The binder, a nanobody, covered a mostly helical face of the bacterial sporulation regulator SpoIIID. Along one helix ran a strip of glutamates, with an arginine and a tyrosine toward one end and a patch of hydrophobic side chains alongside. Every structure and binding effect described here was a computational prediction, not a measurement.

Target sequence: MLTEEYGRERCETIAEYIIRTKDTVRGAAAEFGVSKSTVHKDITERLGKISPSLSAAVKSVLEQNKAERHLRGGEATKQKYRRMKKN

Starting binder: QVQLVESGGGLVQAGGSLRLSCAVSGRTDSIWVVGWFRQAPGKEREFVAGIRLISGRAYVADSAKGRFTISRDNAKNSVYLQMDSLKPEDTALYYCAADKTPRFRGSVSESEYDYWGQGTQVTVSS

Residues are numbered sequentially along each chain, without an antibody numbering scheme. At the start, the binder's CDR1 loop lay against the target's Tyr17 and Arg20, CDR2 faced its Glu9, Glu12 and Glu16, and CDR3 reached its Thr13, Ile14 and Phe32.

## Design 1: position 106

The predicted effect of G106A was stronger binding, and this design became the running best. The binder's Gly106, in CDR3, had only grazed the target's Glu9, and alanine did the same. The contacts did not explain the gain, though alanine, being less flexible, may have steadied the loop.

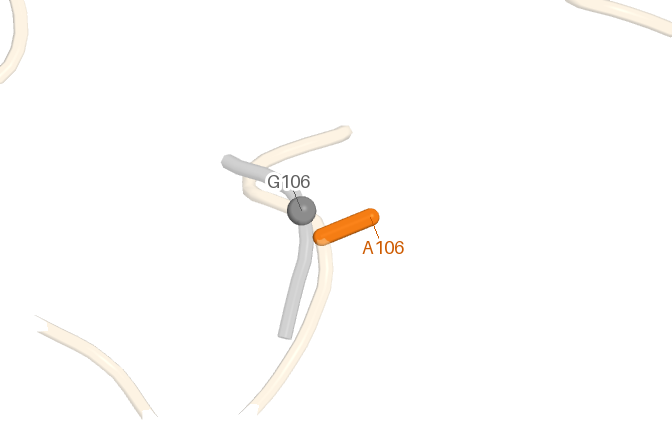
G106A, with no target residue near enough to draw; in the close-ups, the old side chain is gray, the new one orange and target residues blue. Throughout, dashed lines are the polar contacts of just the one model drawn; a bond that most other predictions lack is treated as absent in the text.

## Design 2: position 32

Against the running best, W32Y was predicted to bind better, and it was carried forward. In CDR1, tyrosine rested on the target's Glu16, Tyr17 and Arg20, just as tryptophan had, while the binder's Ser55 stopped packing against the target's Glu16 and Leu54. No new contact accounted for the improvement. Perhaps a smaller ring with a hydroxyl suited this partly charged surface.

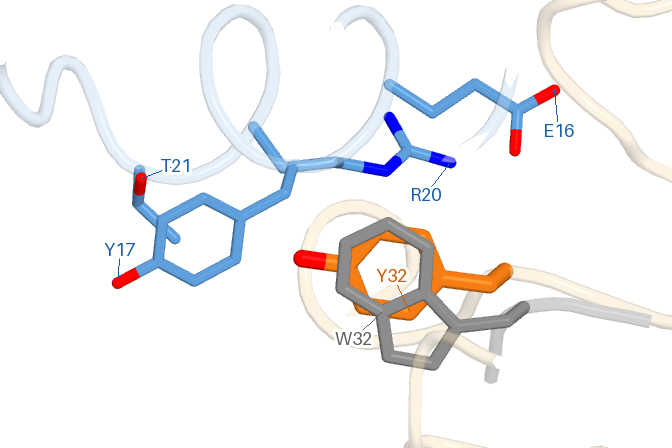
W32Y beside the target's Glu16, Tyr17 and Arg20.

## Design 3: position 104

Under F104L, predicted binding was far worse, and the swap was dropped. The binder's Phe104, in CDR3, had lain against the target's Tyr6, Arg10, Thr13, Ile14 and Phe32. Leucine kept all but Ile14. A smaller side chain may have filled the patch less well in this design, but that was a modest change for so large a loss.

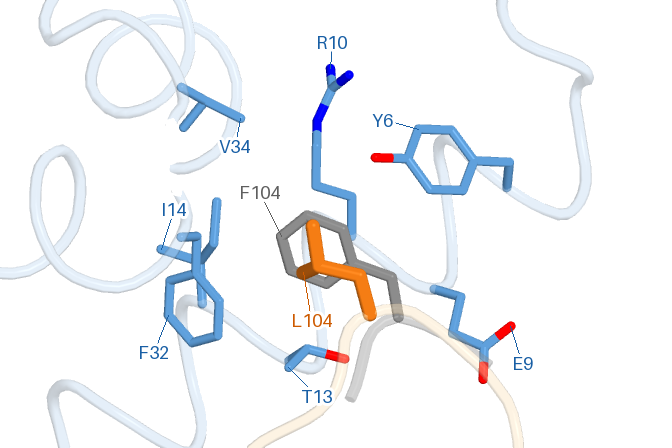
F104L among the target's Tyr6, Arg10, Thr13, Ile14 and Phe32.

## Design 4: positions 29, 52 and 57

The computed outcome for D29W, R52L and R57S together was a large loss, so the running best stood. The binder's Asp29 had made a backbone hydrogen bond to the target's Arg20. In CDR2, Arg52 had formed a salt bridge with the target's Glu16, and Arg57 with its Glu5 and Glu12. The variant could not be placed reliably on the target. Stripping positive charge from opposite an acidic strip was a plausible cause, although no swap was isolated.

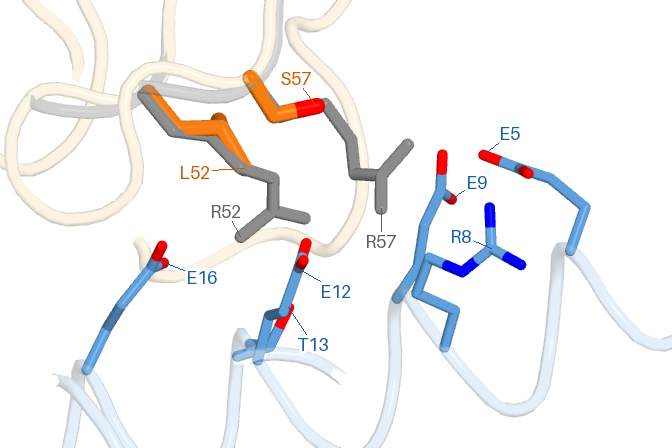
R52L and R57S, laid onto the earlier pose near the target's Glu5, Glu9, Glu12 and Glu16.

## Design 5: position 52

With R52D in place, the binder was predicted to hold the target far more loosely, and the swap was rejected. Besides pairing with the target's Glu16, the binder's Arg52 had packed against it and hydrogen bonded to the target's Thr13. With aspartate, no dependable pose emerged. A short, negative side chain probably could not reach those partners and was repelled by the surrounding glutamates.

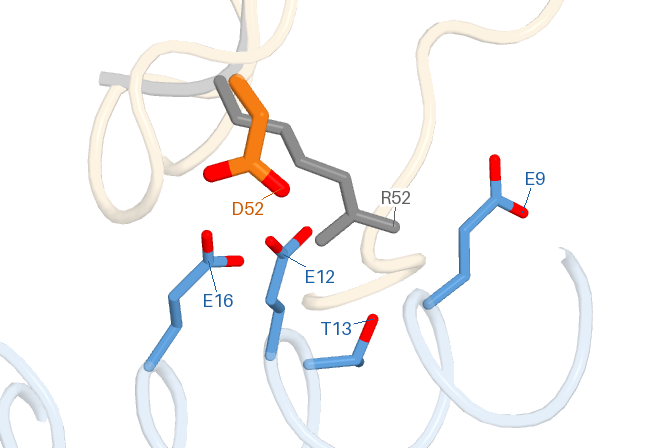
R52D, laid onto the earlier pose by the target's Glu9, Glu12, Thr13 and Glu16.

## Design 6: position 103

R103K was expected to make binding neither stronger nor weaker, so arginine stayed. This CDR3 residue hydrogen bonded to the target's Thr13 through its backbone, and lysine preserved both that bond and the positive charge, which probably explained the tolerance. The binder's Arg57 also came to rest against the target's Glu9, without evident benefit.

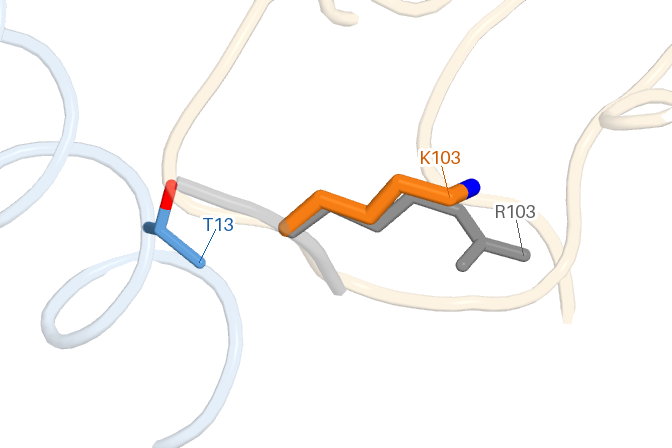
R103K next to the target's Thr13.

## Design 7: position 54

I54V was predicted to be about equivalent to the running best and was not kept. The binder's Ile54, in CDR2, had nestled against the target's Glu16, Ile19 and Arg20, and valine reached them all. Both side chains are branched and hydrophobic, and isoleucine's extra carbon apparently added little.

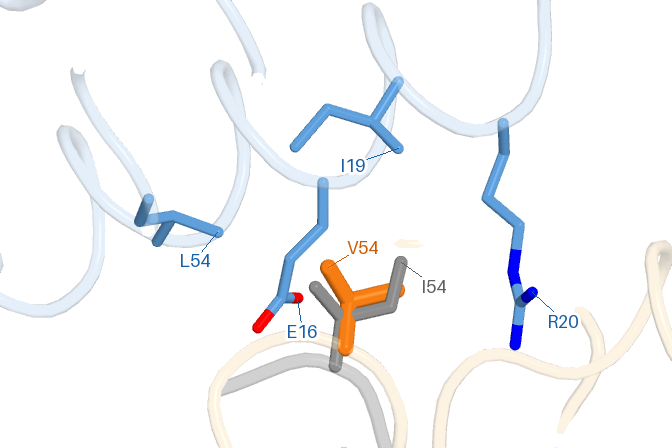
I54V against the target's Glu16, Ile19 and Arg20.

## Design 8: positions 27, 29 and 106

Under R27D, D29I and A106D, modelled binding was better, and this design became the running best. In CDR1, neither Arg27 nor its replacement held a steady contact, and Ile29 kept the backbone hydrogen bond to the target's Arg20. The binder's Asp106 sat near the target's Glu9 and Glu12, normally an unfavorable meeting of like charges.

Elsewhere, the binder's Arg52 gained packing and a salt bridge with the target's Glu12, and Ser55 again touched the target's Leu54. The binder's Tyr59 let go of the target's Glu9, and Phe104 of its Tyr6. The new salt bridge may have outweighed these costs, but no single swap could take the credit.

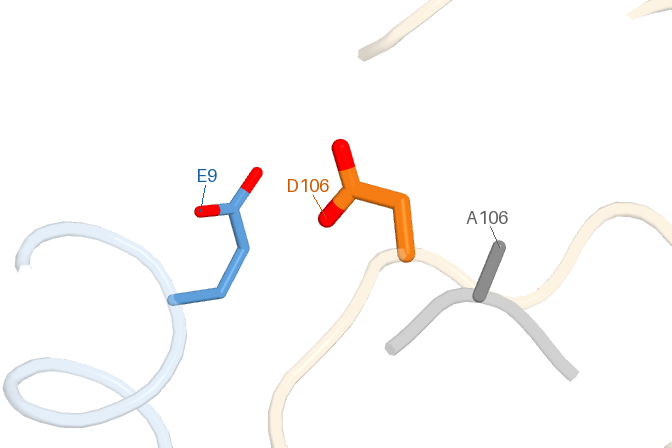
A106D near the target's Glu9.

## Design 9: positions 29, 55 and 105

For I29Y, S55D and R105M, the predicted outcome was a heavy loss, and all were discarded. The binder's Ile29 had bonded through its backbone to the target's Arg20, Ser55 had hydrogen bonded to the target's Glu16, and Arg105 had merely brushed its Glu9. No trustworthy pose remained. An aspartate facing Glu16, together with the loss of a positive charge, may have suited the acidic strip poorly.

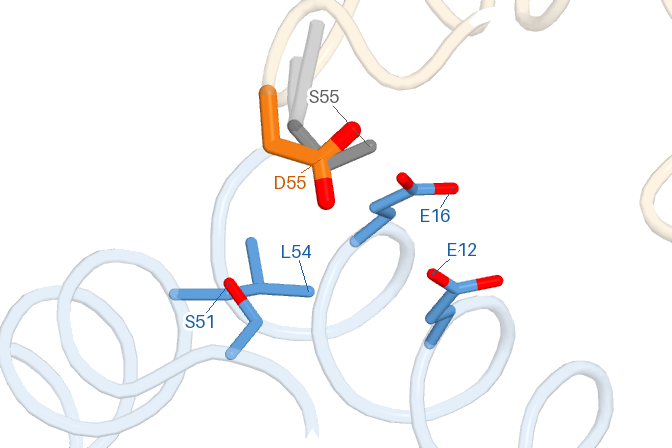
S55D, laid onto the earlier pose near the target's Glu12, Glu16 and Leu54.

## Design 10: positions 28, 30 and 32

Once T28D, S30D and Y32M were introduced, the binder was expected to bind much more loosely, so the running best was unchanged. The binder's Thr28 and Ser30 had only skimmed the target's Arg20. Asp28 found no steady partner, while Asp30 gained a backbone hydrogen bond to that arginine. Met32 kept the target's Glu16 and Arg20 but lost its Tyr17, and the binder's Arg52 stopped packing on the target's Glu12. Losing the aromatic ring may have mattered, though the added aspartates could also have contributed.

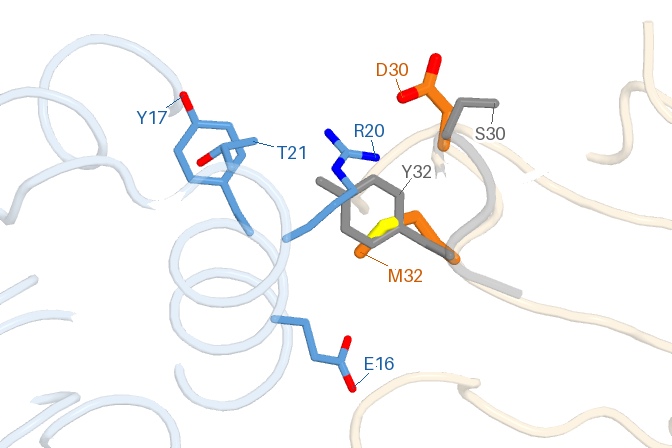
Y32M and S30D beside the target's Glu16, Tyr17 and Arg20.

## Design 11: position 104

The modelled effect of F104L, now on the newer running best, was roughly no change in binding, and phenylalanine stayed. It had touched the target's Arg10, Thr13, Ile14, Phe32 and Val34, whereas leucine reached only Arg10 and Phe32. The binder's Asp106 gained a backbone hydrogen bond to the target's Glu9, and Ile54 lost touch with its Ile19.

The contacts did not explain why this swap had fared so much worse in design 3. Its cost evidently depended on the rest of the binder, which now differed at positions 27, 29 and 106.

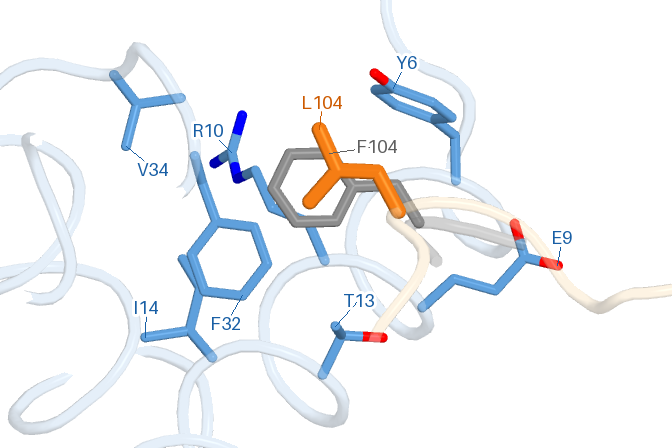
F104L among the target's Arg10, Thr13, Ile14, Phe32 and Val34.

## Design 12: positions 52, 53 and 55

Compared with the running best, R52H, L53F and S55G were predicted to bind far worse and were set aside. The binder's His52 packed against and hydrogen bonded to the target's Glu16, but lacked arginine's salt bridges to Glu12 and Glu16 and its bond to Thr13. Phe53 lost leucine's faint touch on the target's Arg20. Gly55 bonded to Glu16 through its backbone and no longer met the target's Leu54. Histidine, shorter and mostly uncharged, was a likely contributor, in keeping with design 5.

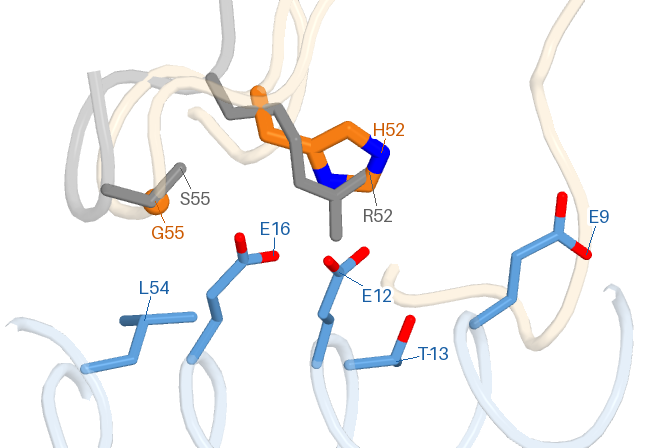
R52H and S55G by the target's Glu12, Thr13, Glu16 and Leu54.

## Design 13: positions 30, 31 and 104

Under S30F, I31V and F104H, computed binding was much worse, and none was retained. The binder's Ser30 had lain at the edge of the target's Arg20, Ile31 had made a backbone hydrogen bond to it, and Phe104 had covered the hydrophobic patch. The variant had no convincing pose. Polar histidine may have suited that patch badly, or the CDR1 swaps may have disturbed their loop.

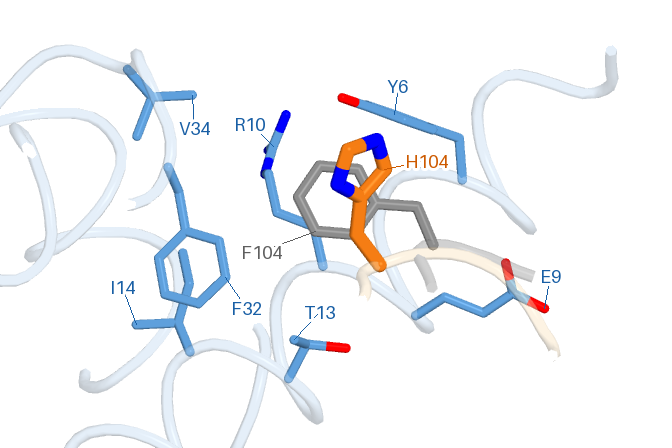
F104H among the target's Arg10, Thr13, Ile14, Phe32 and Val34.

## Design 14: positions 30, 54 and 106

The predicted outcome for S30T, I54Y and D106F was a large loss against the running best, which was kept. The binder's Ser30 had scarcely met the target, Ile54 had fitted against the target's Glu16, Ile19 and Arg20, and Asp106 had sat near its Glu9 and Glu12. Although the like charge was removed, the variant could not be positioned with confidence. The new rings may have crowded the interface.

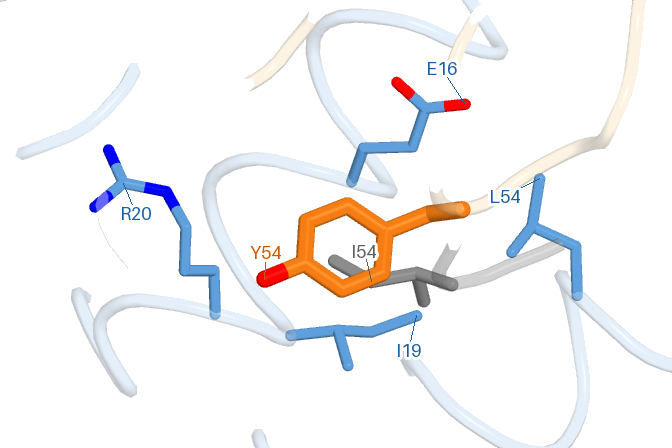
I54Y by the target's Glu16, Ile19 and Arg20.

## Design 15: positions 55, 103 and 104

With S55N, R103L and F104I, the binder was predicted to bind far more loosely, and the swaps were abandoned. The binder's Ser55 had bonded to the target's Glu16, Arg103 to its Thr13, and Phe104 had spread across its Ile14, Phe32 and Val34. No reliable pose was found. Changing adjacent residues may have reshaped CDR3, but the blame could not be divided among the swaps.

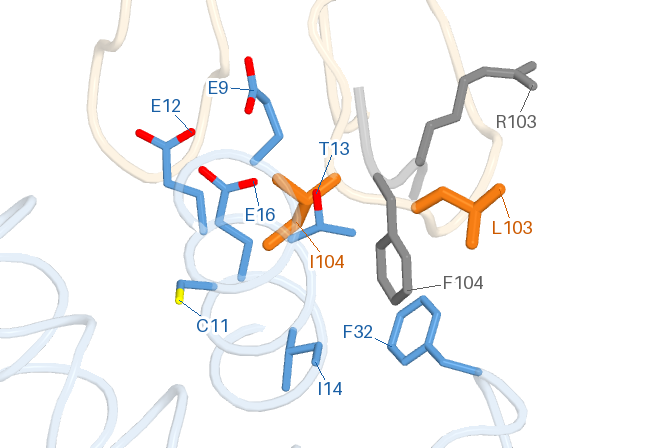
F104I and R103L, laid onto the earlier pose near the target's Thr13, Ile14 and Phe32.

## Design 16: position 31

The predicted effect of I31D was much weaker binding, and isoleucine stayed. The binder's Ile31 had contacted the target's Arg20 through a backbone hydrogen bond. Aspartate might have been expected to pair with that arginine, yet the variant had no credible pose. The contacts offered no explanation; possibly the hydrophobic side chain had held CDR1 in shape.

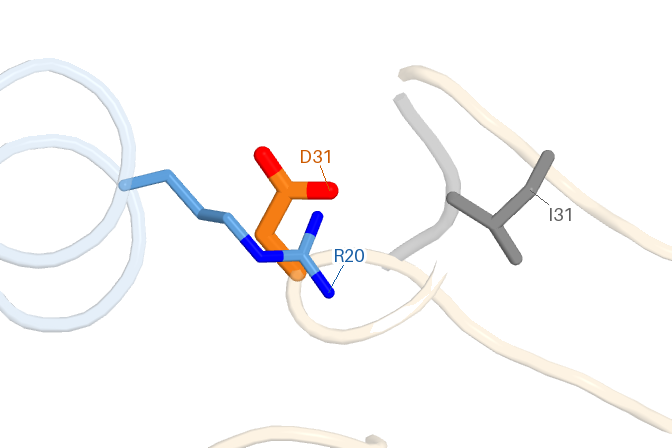
I31D, laid onto the earlier pose beside the target's Arg20.

## Design 17: positions 53, 102 and 103

Set against the running best, L53I, P102S and R103L were predicted to be far worse and were not adopted. The binder's Ile53, like leucine, hardly touched the target's Arg20. Pro102 had rested on the target's Phe32, whereas serine only grazed its Thr13. Leu103 lost the backbone bond to Thr13 and instead packed on the target's Arg10, Thr13, Ile14 and Phe32, while the binder's Phe104 lost the last three. CDR3 seemed to have shifted, perhaps for want of the rigid proline, and new salt bridges from the binder's Arg52 and Arg57 to the target's Glu9 did not compensate.

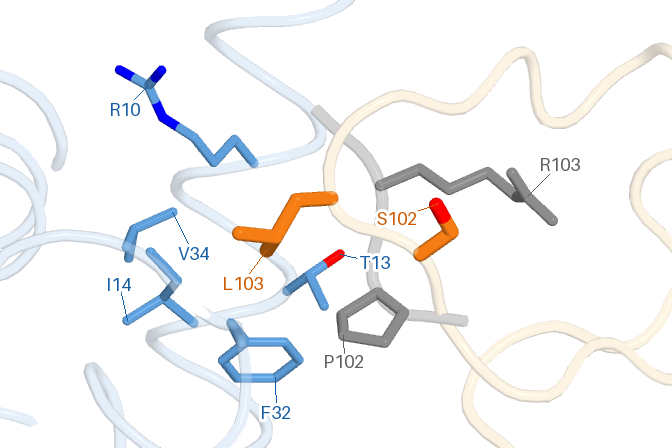
R103L and P102S, with the old binder laid onto the new pose, by the target's Arg10, Thr13, Ile14 and Phe32.

## The resulting binder

The overall best was design 8, which differed from the start by R27D, D29I, W32Y and G106D. It was predicted to bind far better than the starting nanobody, with moderate confidence in the modelled interface.

Final binder: QVQLVESGGGLVQAGGSLRLSCAVSGDTISIYVVGWFRQAPGKEREFVAGIRLISGRAYVADSAKGRFTISRDNAKNSVYLQMDSLKPEDTALYYCAADKTPRFRDSVSESEYDYWGQGTQVTVSS

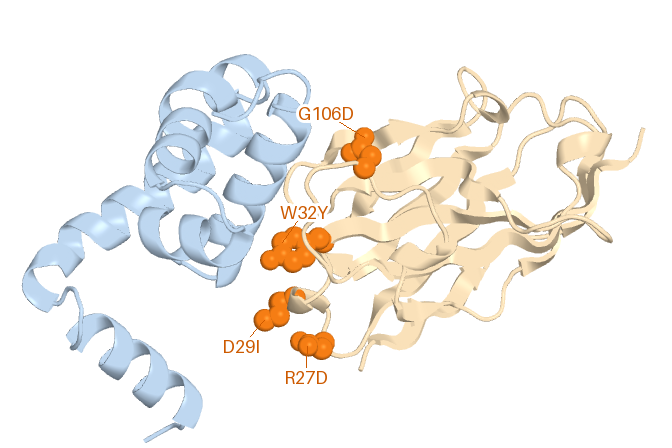
The whole final complex, with the target pale blue, the binder pale orange and side chains that differ from the start as orange spheres.

Opposite the target's acidic strip, the predictions favored long, positive side chains. The clearest case was the binder's Arg52, which reached the target's Glu12, Thr13 and Glu16; every design replacing it fared far worse. The binder's Arg57 and Ser55 supported it, though neither was swapped alone.

Around the target's Tyr17, Ile19 and Arg20, they favored tyrosine at binder position 32, isoleucine or valine at 54, and isoleucine at 31, with the CDR1 backbone bonding to Arg20. Over the target's Ile14, Phe32 and Val34, they favored the binder's Pro102, arginine or lysine at 103, and phenylalanine at 104, where leucine was tolerated in only one background.

The predictions argued against aspartate at binder positions 31 and 52 and, less certainly because those swaps came in groups, against aspartate at 55, a bulky ring at 54, and replacing Pro102 and Arg103 together.